# Fitting a nanobody to aphid tetratricopeptide repeat protein 12

The target, tetratricopeptide repeat protein 12 from Aphididae (possibly one domain of it): MSNLHMGDDGEFEESMRKVNLIGGIIKDLSSQNEAKSRIGMLRAEELLGDGEKSWDESSLKTVQNGTTINRKAFEDLGKPKDEIPSDAAGFMAHVERDAKQRSEAKKKEIKRSDYLKTMGNFEYRKGNYEKALIYFNQAIDVRKDSCVLFTNRALTKINLGLMDEVVSDCDRALHLNDRSLNAVLYKAEALWELGDTRAAEDLLETALKTHSDQTKRIQDYRNKLSCSR

The starting nanobody: QVKLEESGGGLVQAGGSLRLSCAASGRTFSIADMGWFRQTPGKERELVAAILAIDDSTHYADSVKGRFTISRDNAKSTVYLQMNSLKPEDTAVYYCAAGLEDDLKWYWGPGTQVTVSS

Modelled complex:
């Protein structure tokens, strides 16, 4: 219980995040879906035994420190934490410092997310879809405003047979970029596999109108779906 | 779009060395993950080596570790595969591959033949 040296709110919050992480792994391990059960095994293995992988260490340290997503949101919400100067020159210096701090924090967030995305892409391209999903989950935990992360995760979930989770990822991607053809195609595939072939055809017909320069790709996708069912 | 052209293949005797080069054009080379694959007739392409754009980390197939070295030169938009201590089992068509962050497939070059004779 060394991680539970209760001395302040930070240690309690860190302990609760660890409990939530472990709870997620247990839920995956208990799933009747073979792909989710295998993902739970990989997550458990990395949590318990492999301290040599830097991506896992970075994510766990961030969660354990309790400074991750919520702390950045708190820092933004409480941005005039410094005393605001009373003269115009002092006020302008404070504003400029504050803007620079926000810019540097955003750059660090993007760099961490880009690293995790790169590792996820590499595992996906090797056919290691379970490991890819873990990396994409971690990248999305760091940065929630990337359409590409959600479409990459959706495609990974398609290859794992997790069709019931694909639609929500595609909808998140479309909220971020309503012109994302990948999100439309992946959503259509998930709906088709879930039995809602009419909704899938409606999506593909709309895509033919909105992405007229991509007609061949869309029709190739439609042909692929028809051959599978 | 990325276009890739391999060079440096050919015939070499067992124990010899070759250096493959892959020139890239199109999208920004410096942000692409780069790899070398090989394929023998009747088998699927297998990853030989990769270098990741984010940190230049390198990854190798177990069969080539210690003998092959991947490297990149961003100024020349070129990735290299130094192949030492070549074995007849290394005979294959070698393909350069590029992976972009917004597309989960590999973009392939046309391939270059490497033949290792006894």
């Amino acid at each position: 219980m060394s991680n539970l040296h209760m001395g302040d709110d930070g240690e309690f919050e860190e302990s609760m995040r660890k409990v939530n992480l472990i709870g997620g792994i247990i839920k995956d391990l208990s799933s009747q879906n073979e792909a989710k059960s295998r993902i739970g095994m990989l997550r458990a293995e990395e949590l318990l035994g492999d301290g040599e992988k830097s991506w896992d260490e970075s994510s766990l340290k961030t969660v354990q420190n309790g400074t991750t997503i919520n702390r950045k949101a708190f820092e933004d919400l409480g941005k005039p934490k410094d005393e605001i100067p009373s003269d115009a020159a002092g006020f302008m210096a404070h504003v400029e410092r504050d803007a620079k701090q926000r810019s540097e924090a955003k750059k660090k967030e993007i760099k961490r997310s880009d690293y995790l995305k790169t590792m996820g892409n590499f595992e996906y391209r090797k056919g290691n879809y379970e490991k890819a999903l873990i990396y994409f989950n971690q990248a999305i935990d760091v940065r929630k405003d990337s359409c590409v992360l959600f479409t990459n995760r959706a495609l990974t979930k398609i290859n794992l047979g997790l069709m019931d989770e694909v639609v929500s990822d595609c909808d998140r991607a479309l909220h971020l970029n309503d012109r994302s053809l990948n999100a439309v195609l992946y959503k259509a595939e998930a709906l088709w596999e879930l039995g809602d072939t009419r909704a899938a055809e409606d999506l593909l017909e709309t895509a033919l109108k909105t992405h007229s320069d991509q007609t061949k790709r869309i029709q190739d996708y439609r042909n692929k779906l028809s051959c599978s069912r | 779009q990325v276009k890739l052209e391999e060079s440096g293949g050919g015939l070499v005797q067992a124990g010899g060395s070759l250096r493959l080069s892959c020139a890239a054009s199109g999208r920004t080379f410096s942000i692409a993950d780069m790899g070398w694959f090989r394929q023998t007739p009747g088998k699927e392409r297998e990853l030989v080596a990769a270098i990741l754009a984010i940190d230049d980390s390198t990854h190798y197939a177990d069969s080539v570790k210690g003998r092959f070295t991947i490297s990149r030169d961003n100024a020349k938009s070129t990735v290299y595969l130094q192949m030492n201590s070549l074995k007849p089992e290394d005979t294959a068509v070698y393909y350069c591959a590029a992976g972009l962050e917004d597309d989960l497939k590999w973009y392939w070059g046309p391939g270059t033949q490497v033949t290792v004779s006894s």

The site is helical, with the target's aromatic Y115, F122, Y124 and F136 alongside its basic K117, R125 and K126. The binder's CDR2 loop lies against target F122, its CDR1 residue D33 forms a salt bridge with target R125, and its CDR3 reaches toward target L155.

Numbering is sequential along each chain rather than by an antibody scheme. All structures and binding effects here are computed, not measured in a laboratory. Each variant mutates the best design so far and is compared with it.

## The CDR2 and CDR3 contacts

Problem: What do L52A and E101D do together?

Solution: The variant is predicted to bind better, and both mutations stay. Binder A52 keeps target F122 but releases T118, while binder position 101 trades a salt bridge with target K117 for a backbone hydrogen bond to R125. The pose shifts, and neither mutation can be credited alone.

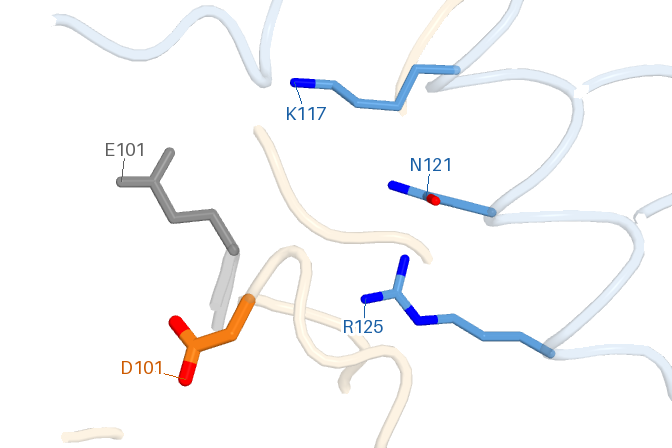
E101D, with the old side chain gray, the new one orange, and target K117, N121 and R125 blue. These views use one predicted model apiece and draw its polar contacts as dashes; the text follows the consensus of the predictions, so the two can differ.

Problem: How does the pair L104Q and W106E fare?

Solution: A far weaker binder is expected, with no reliable placement on the target. Binder L104 had nestled among target N121, Y124, F136, N152 and L155, and binder W106 had rested on target R125. Polar replacements probably sacrifice that packing, though their effects cannot be separated.

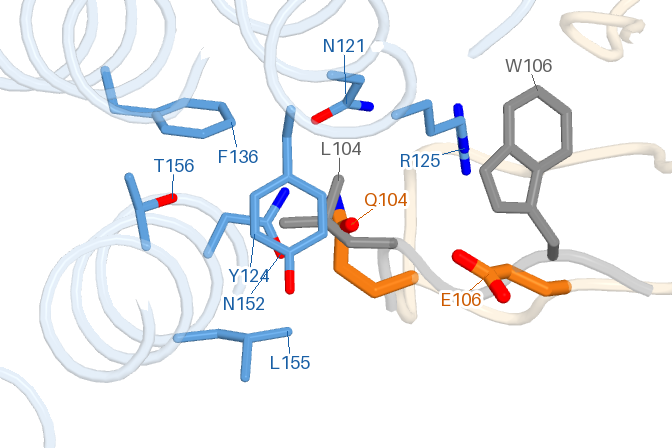
L104Q and W106E laid onto the earlier pose, near target Y124, R125, F136 and L155.

Problem: What follows from the larger ring of H59W?

Solution: It is predicted to bind better and is kept. Both rings lie against target K126, and tryptophan may cover more of the lysine's hydrocarbon stem. Meanwhile, binder D101 moves its backbone hydrogen bond to target K117, and binder D103 gains one to target R125.

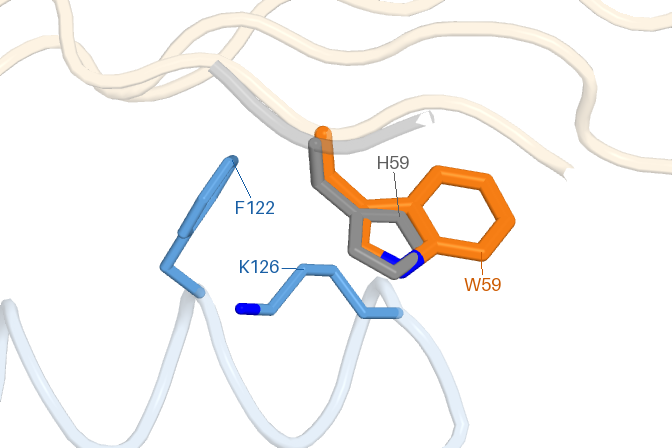
H59W beside target F122 and K126.

Problem: Does A50L change the prediction?

Solution: Predicted binding is about the same, so alanine stays. Leucine extends the contact from target F122 to R125 and K126, showing that touching more residues need not bring a gain.

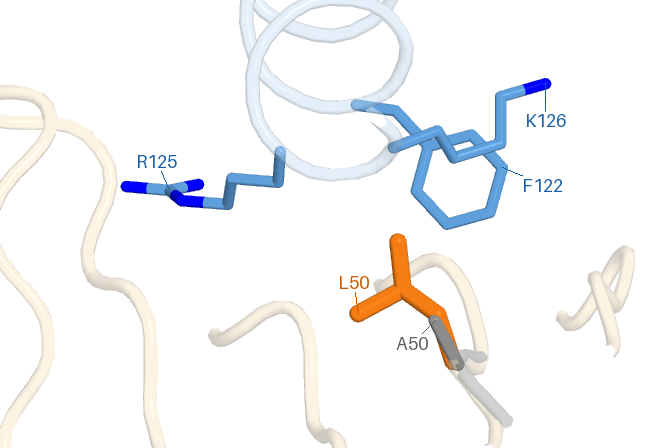
A50L with target F122, R125 and K126.

Problem: K105R preserves a positive charge; what is its effect?

Solution: The variant is expected to be a stronger binder and is carried forward. Both side chains sit near the like charge of target R217, but arginine also packs against it. Flat guanidinium groups can stack, which may offset the repulsion.

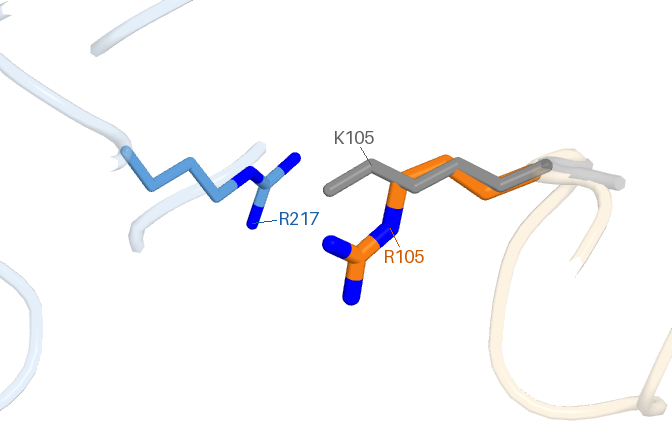
K105R next to target R217.

## Around target R125 and F122

Problem: What happens when G99D puts an acid near target R125?

Solution: It is predicted to bind far worse. Glycine's backbone hydrogen bond to target R125 disappears, and aspartate only grazes N121 and R125. The pose shifts, and binder D33 loses its salt bridge, suggesting that the added side chain does not fit.

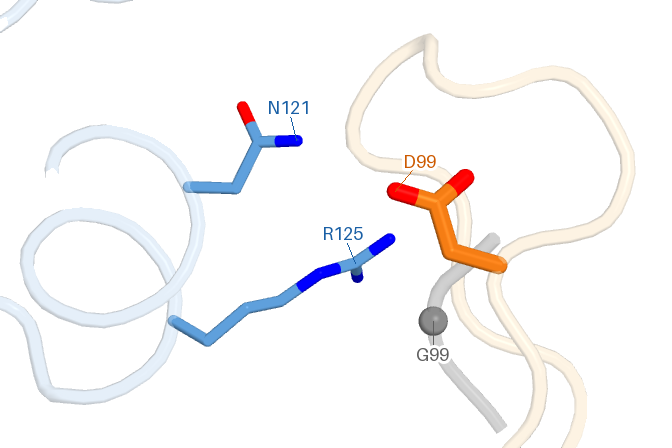
G99D near target N121 and R125.

Problem: And an acid in CDR2, S57D?

Solution: Expected binding hardly changes, and serine remains. Aspartate rests against target F122, which serine only brushes, but a carboxylate probably gains little from a nonpolar ring.

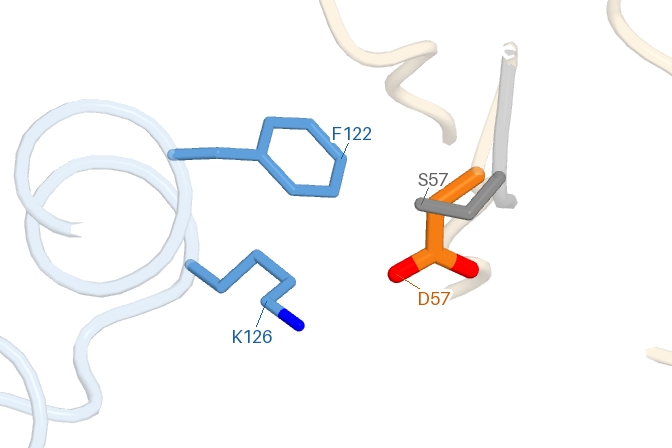
S57D with target F122 and K126.

Problem: How does the aromatic swap W106F turn out?

Solution: This is expected to be a much weaker binder. Both rings lie on target R125, so the contacts do not explain the drop. Tryptophan's broader, more electron-rich face may suit arginine better.

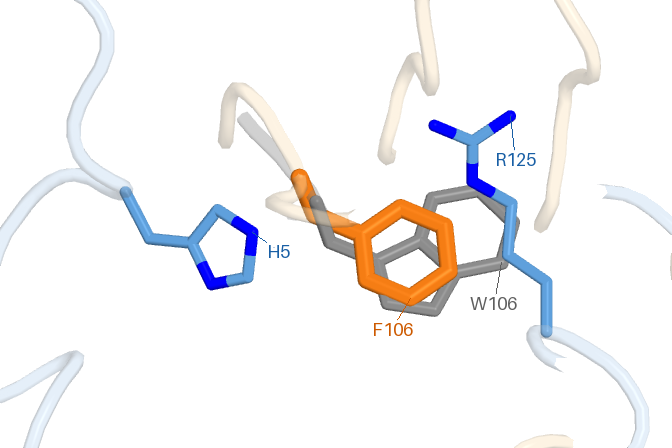
W106F with target H5 and R125, the old binder laid onto the new pose.

## Opposite target R217

Problem: What comes of removing a charge with R105Y?

Solution: The variant is predicted to bind about equally well, and arginine is retained. Tyrosine replaces the like-charge packing with hydrogen bonds to target Y186 and R217, apparently an even trade.

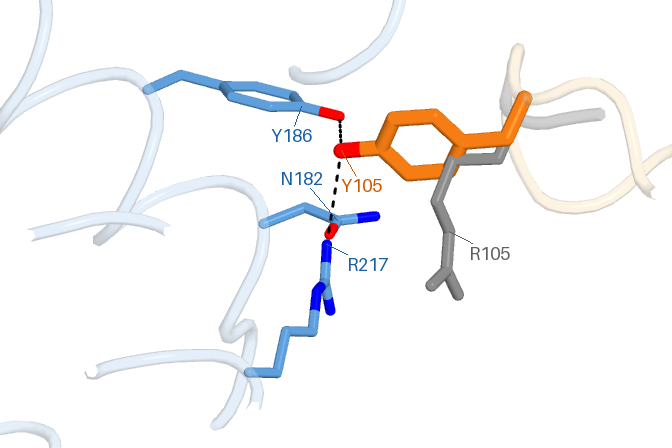
R105Y among target N182, Y186 and R217.

Problem: What about R105T, also uncharged?

Solution: Threonine is predicted to bind worse. It loses target R217 and only skims R125, while binder G99 loses its backbone hydrogen bond. Taken with lysine, arginine and tyrosine, this suggests that direct contact with target R217 matters more than charge.

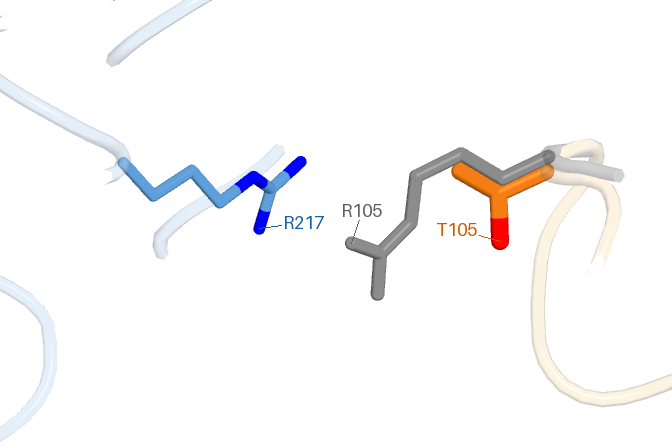
R105T and target R217.

## Along the target helix from Y115 to R125

Problem: How does I54R affect the design?

Solution: A weaker binder is expected. Isoleucine touches target Y115 and T118, whereas arginine keeps only Y115. This patch may prefer a compact nonpolar side chain.

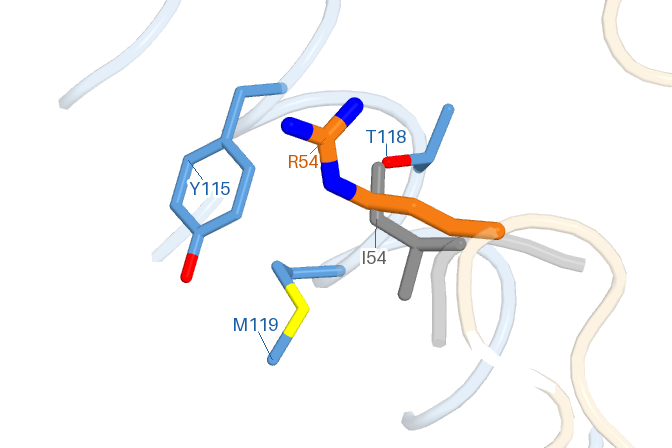
I54R with target Y115, T118 and M119.

Problem: What results from combining A52M and R105G?

Solution: The pair is predicted to bind far worse. Methionine adds target T118 and M119 to its F122 contact, but glycine abandons target R217, and binder G99 again loses its hydrogen bond. The resemblance to R105T implicates glycine without clearing methionine.

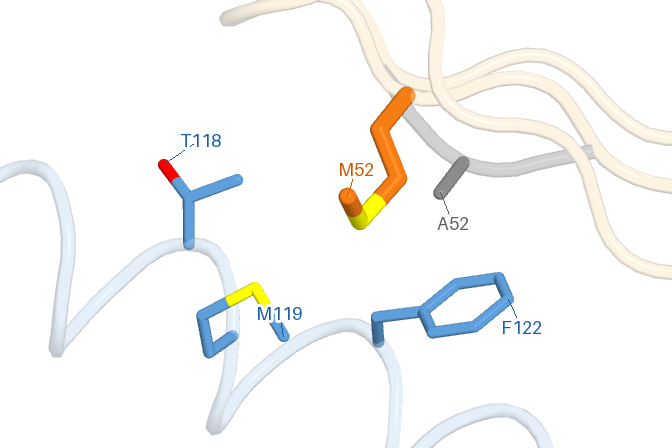
A52M beside target T118, M119 and F122.

Problem: G99A adds one methyl group; what does it do?

Solution: The variant is expected to be a far weaker binder. No dependable pose emerges, where glycine had bonded through its backbone to target R125. Together with G99D, this suggests a tight space or a backbone shape that only glycine readily adopts.

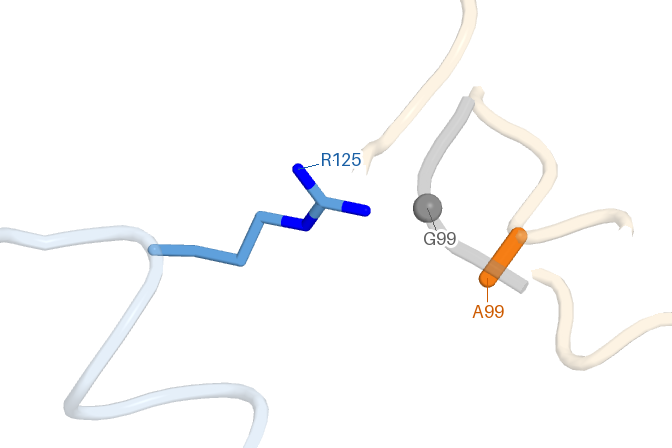
G99A near target R125.

Problem: Does the amide of D101N make a difference?

Solution: Predicted binding stays level, and aspartate is kept. Asparagine preserves the backbone hydrogen bond to target K117 and adds a hydrogen bond to N121, so the negative charge seems dispensable.

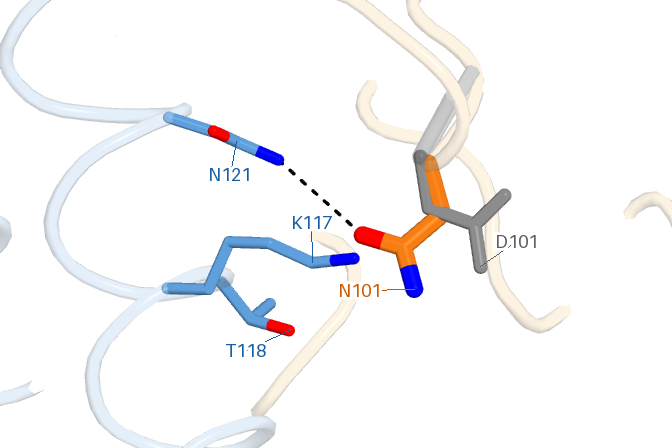
D101N with target K117, T118 and N121.

Problem: Where does I54L leave the design?

Solution: It is expected to bind much as before, so isoleucine stays. Leucine holds target Y115 and exchanges T118 for M119, consistent with a patch that accepts either nonpolar shape.

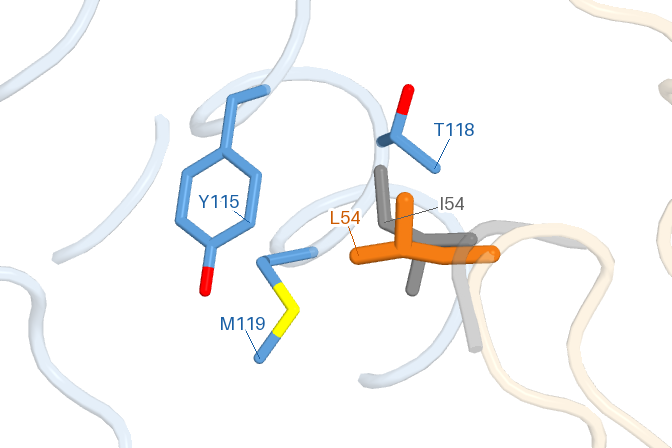
I54L against target Y115, T118 and M119.

## Target F122 and the surface around F136

Problem: What is the joint effect of A52I and L104R?

Solution: The variant is predicted to bind far worse and cannot be placed with confidence. Isoleucine adds bulk where alanine met target F122, and arginine brings charge where leucine met target Y124, F136 and L155. Losing leucine is a plausible cause, but that change is never tested alone.

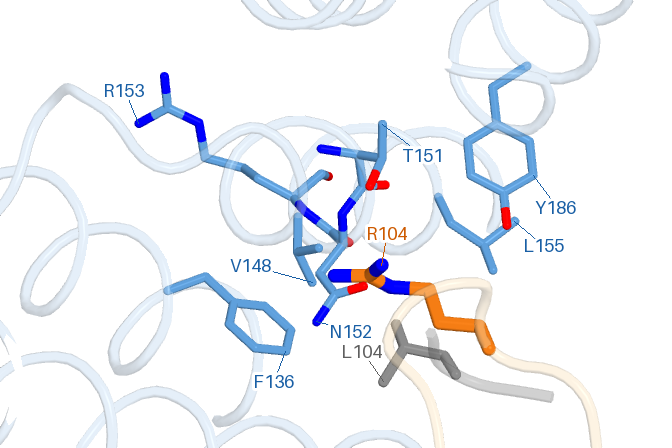
L104R laid onto the earlier pose, near target F136, V148, N152 and L155.

## The whole interface

The best design overall carries L52A, H59W, E101D and K105R. It is predicted to bind far better than the start, with a confidently modelled interface.

Its sequence: QVKLEESGGGLVQAGGSLRLSCAASGRTFSIADMGWFRQTPGKERELVAAIAAIDDSTWYADSVKGRFTISRDNAKSTVYLQMNSLKPEDTAVYYCAAGLDDDLRWYWGPGTQVTVSS

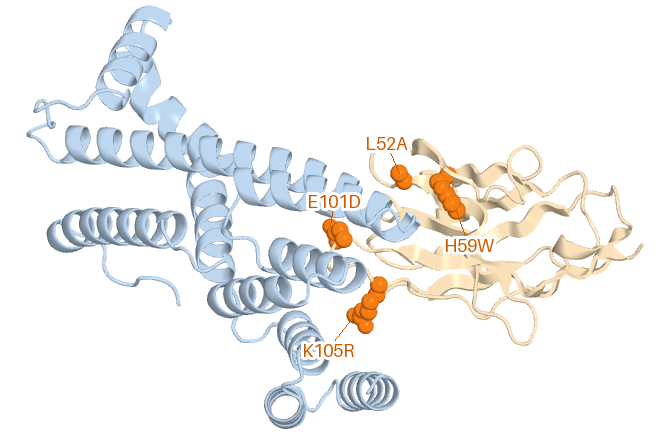
The final complex, with the target pale blue, the binder pale orange and the mutated side chains as orange spheres.

## What this target wants

The predictions favor a binder that surrounds target R125, using a salt bridge from D33, the broad ring of W106, and backbone hydrogen bonds from G99, L100 and D103. Nearby, binder L104 appears to supply a nonpolar anchor against target Y124, F136 and L155.

In the binder's CDR2, the favored arrangement has tryptophan at 59 against target K126 and isoleucine or leucine at 54 against target Y115, while alanines at 50 and 52 suffice for target F122. In its CDR3, position 101 accepts aspartate or asparagine, and 105 does best with arginine or tyrosine engaging target R217.

The predictions argue against adding a side chain at binder position 99, shrinking the ring at 106, shortening 105 or putting arginine at 54. Polar or charged replacements at 104 also look unfavorable, although that evidence comes only from paired mutations.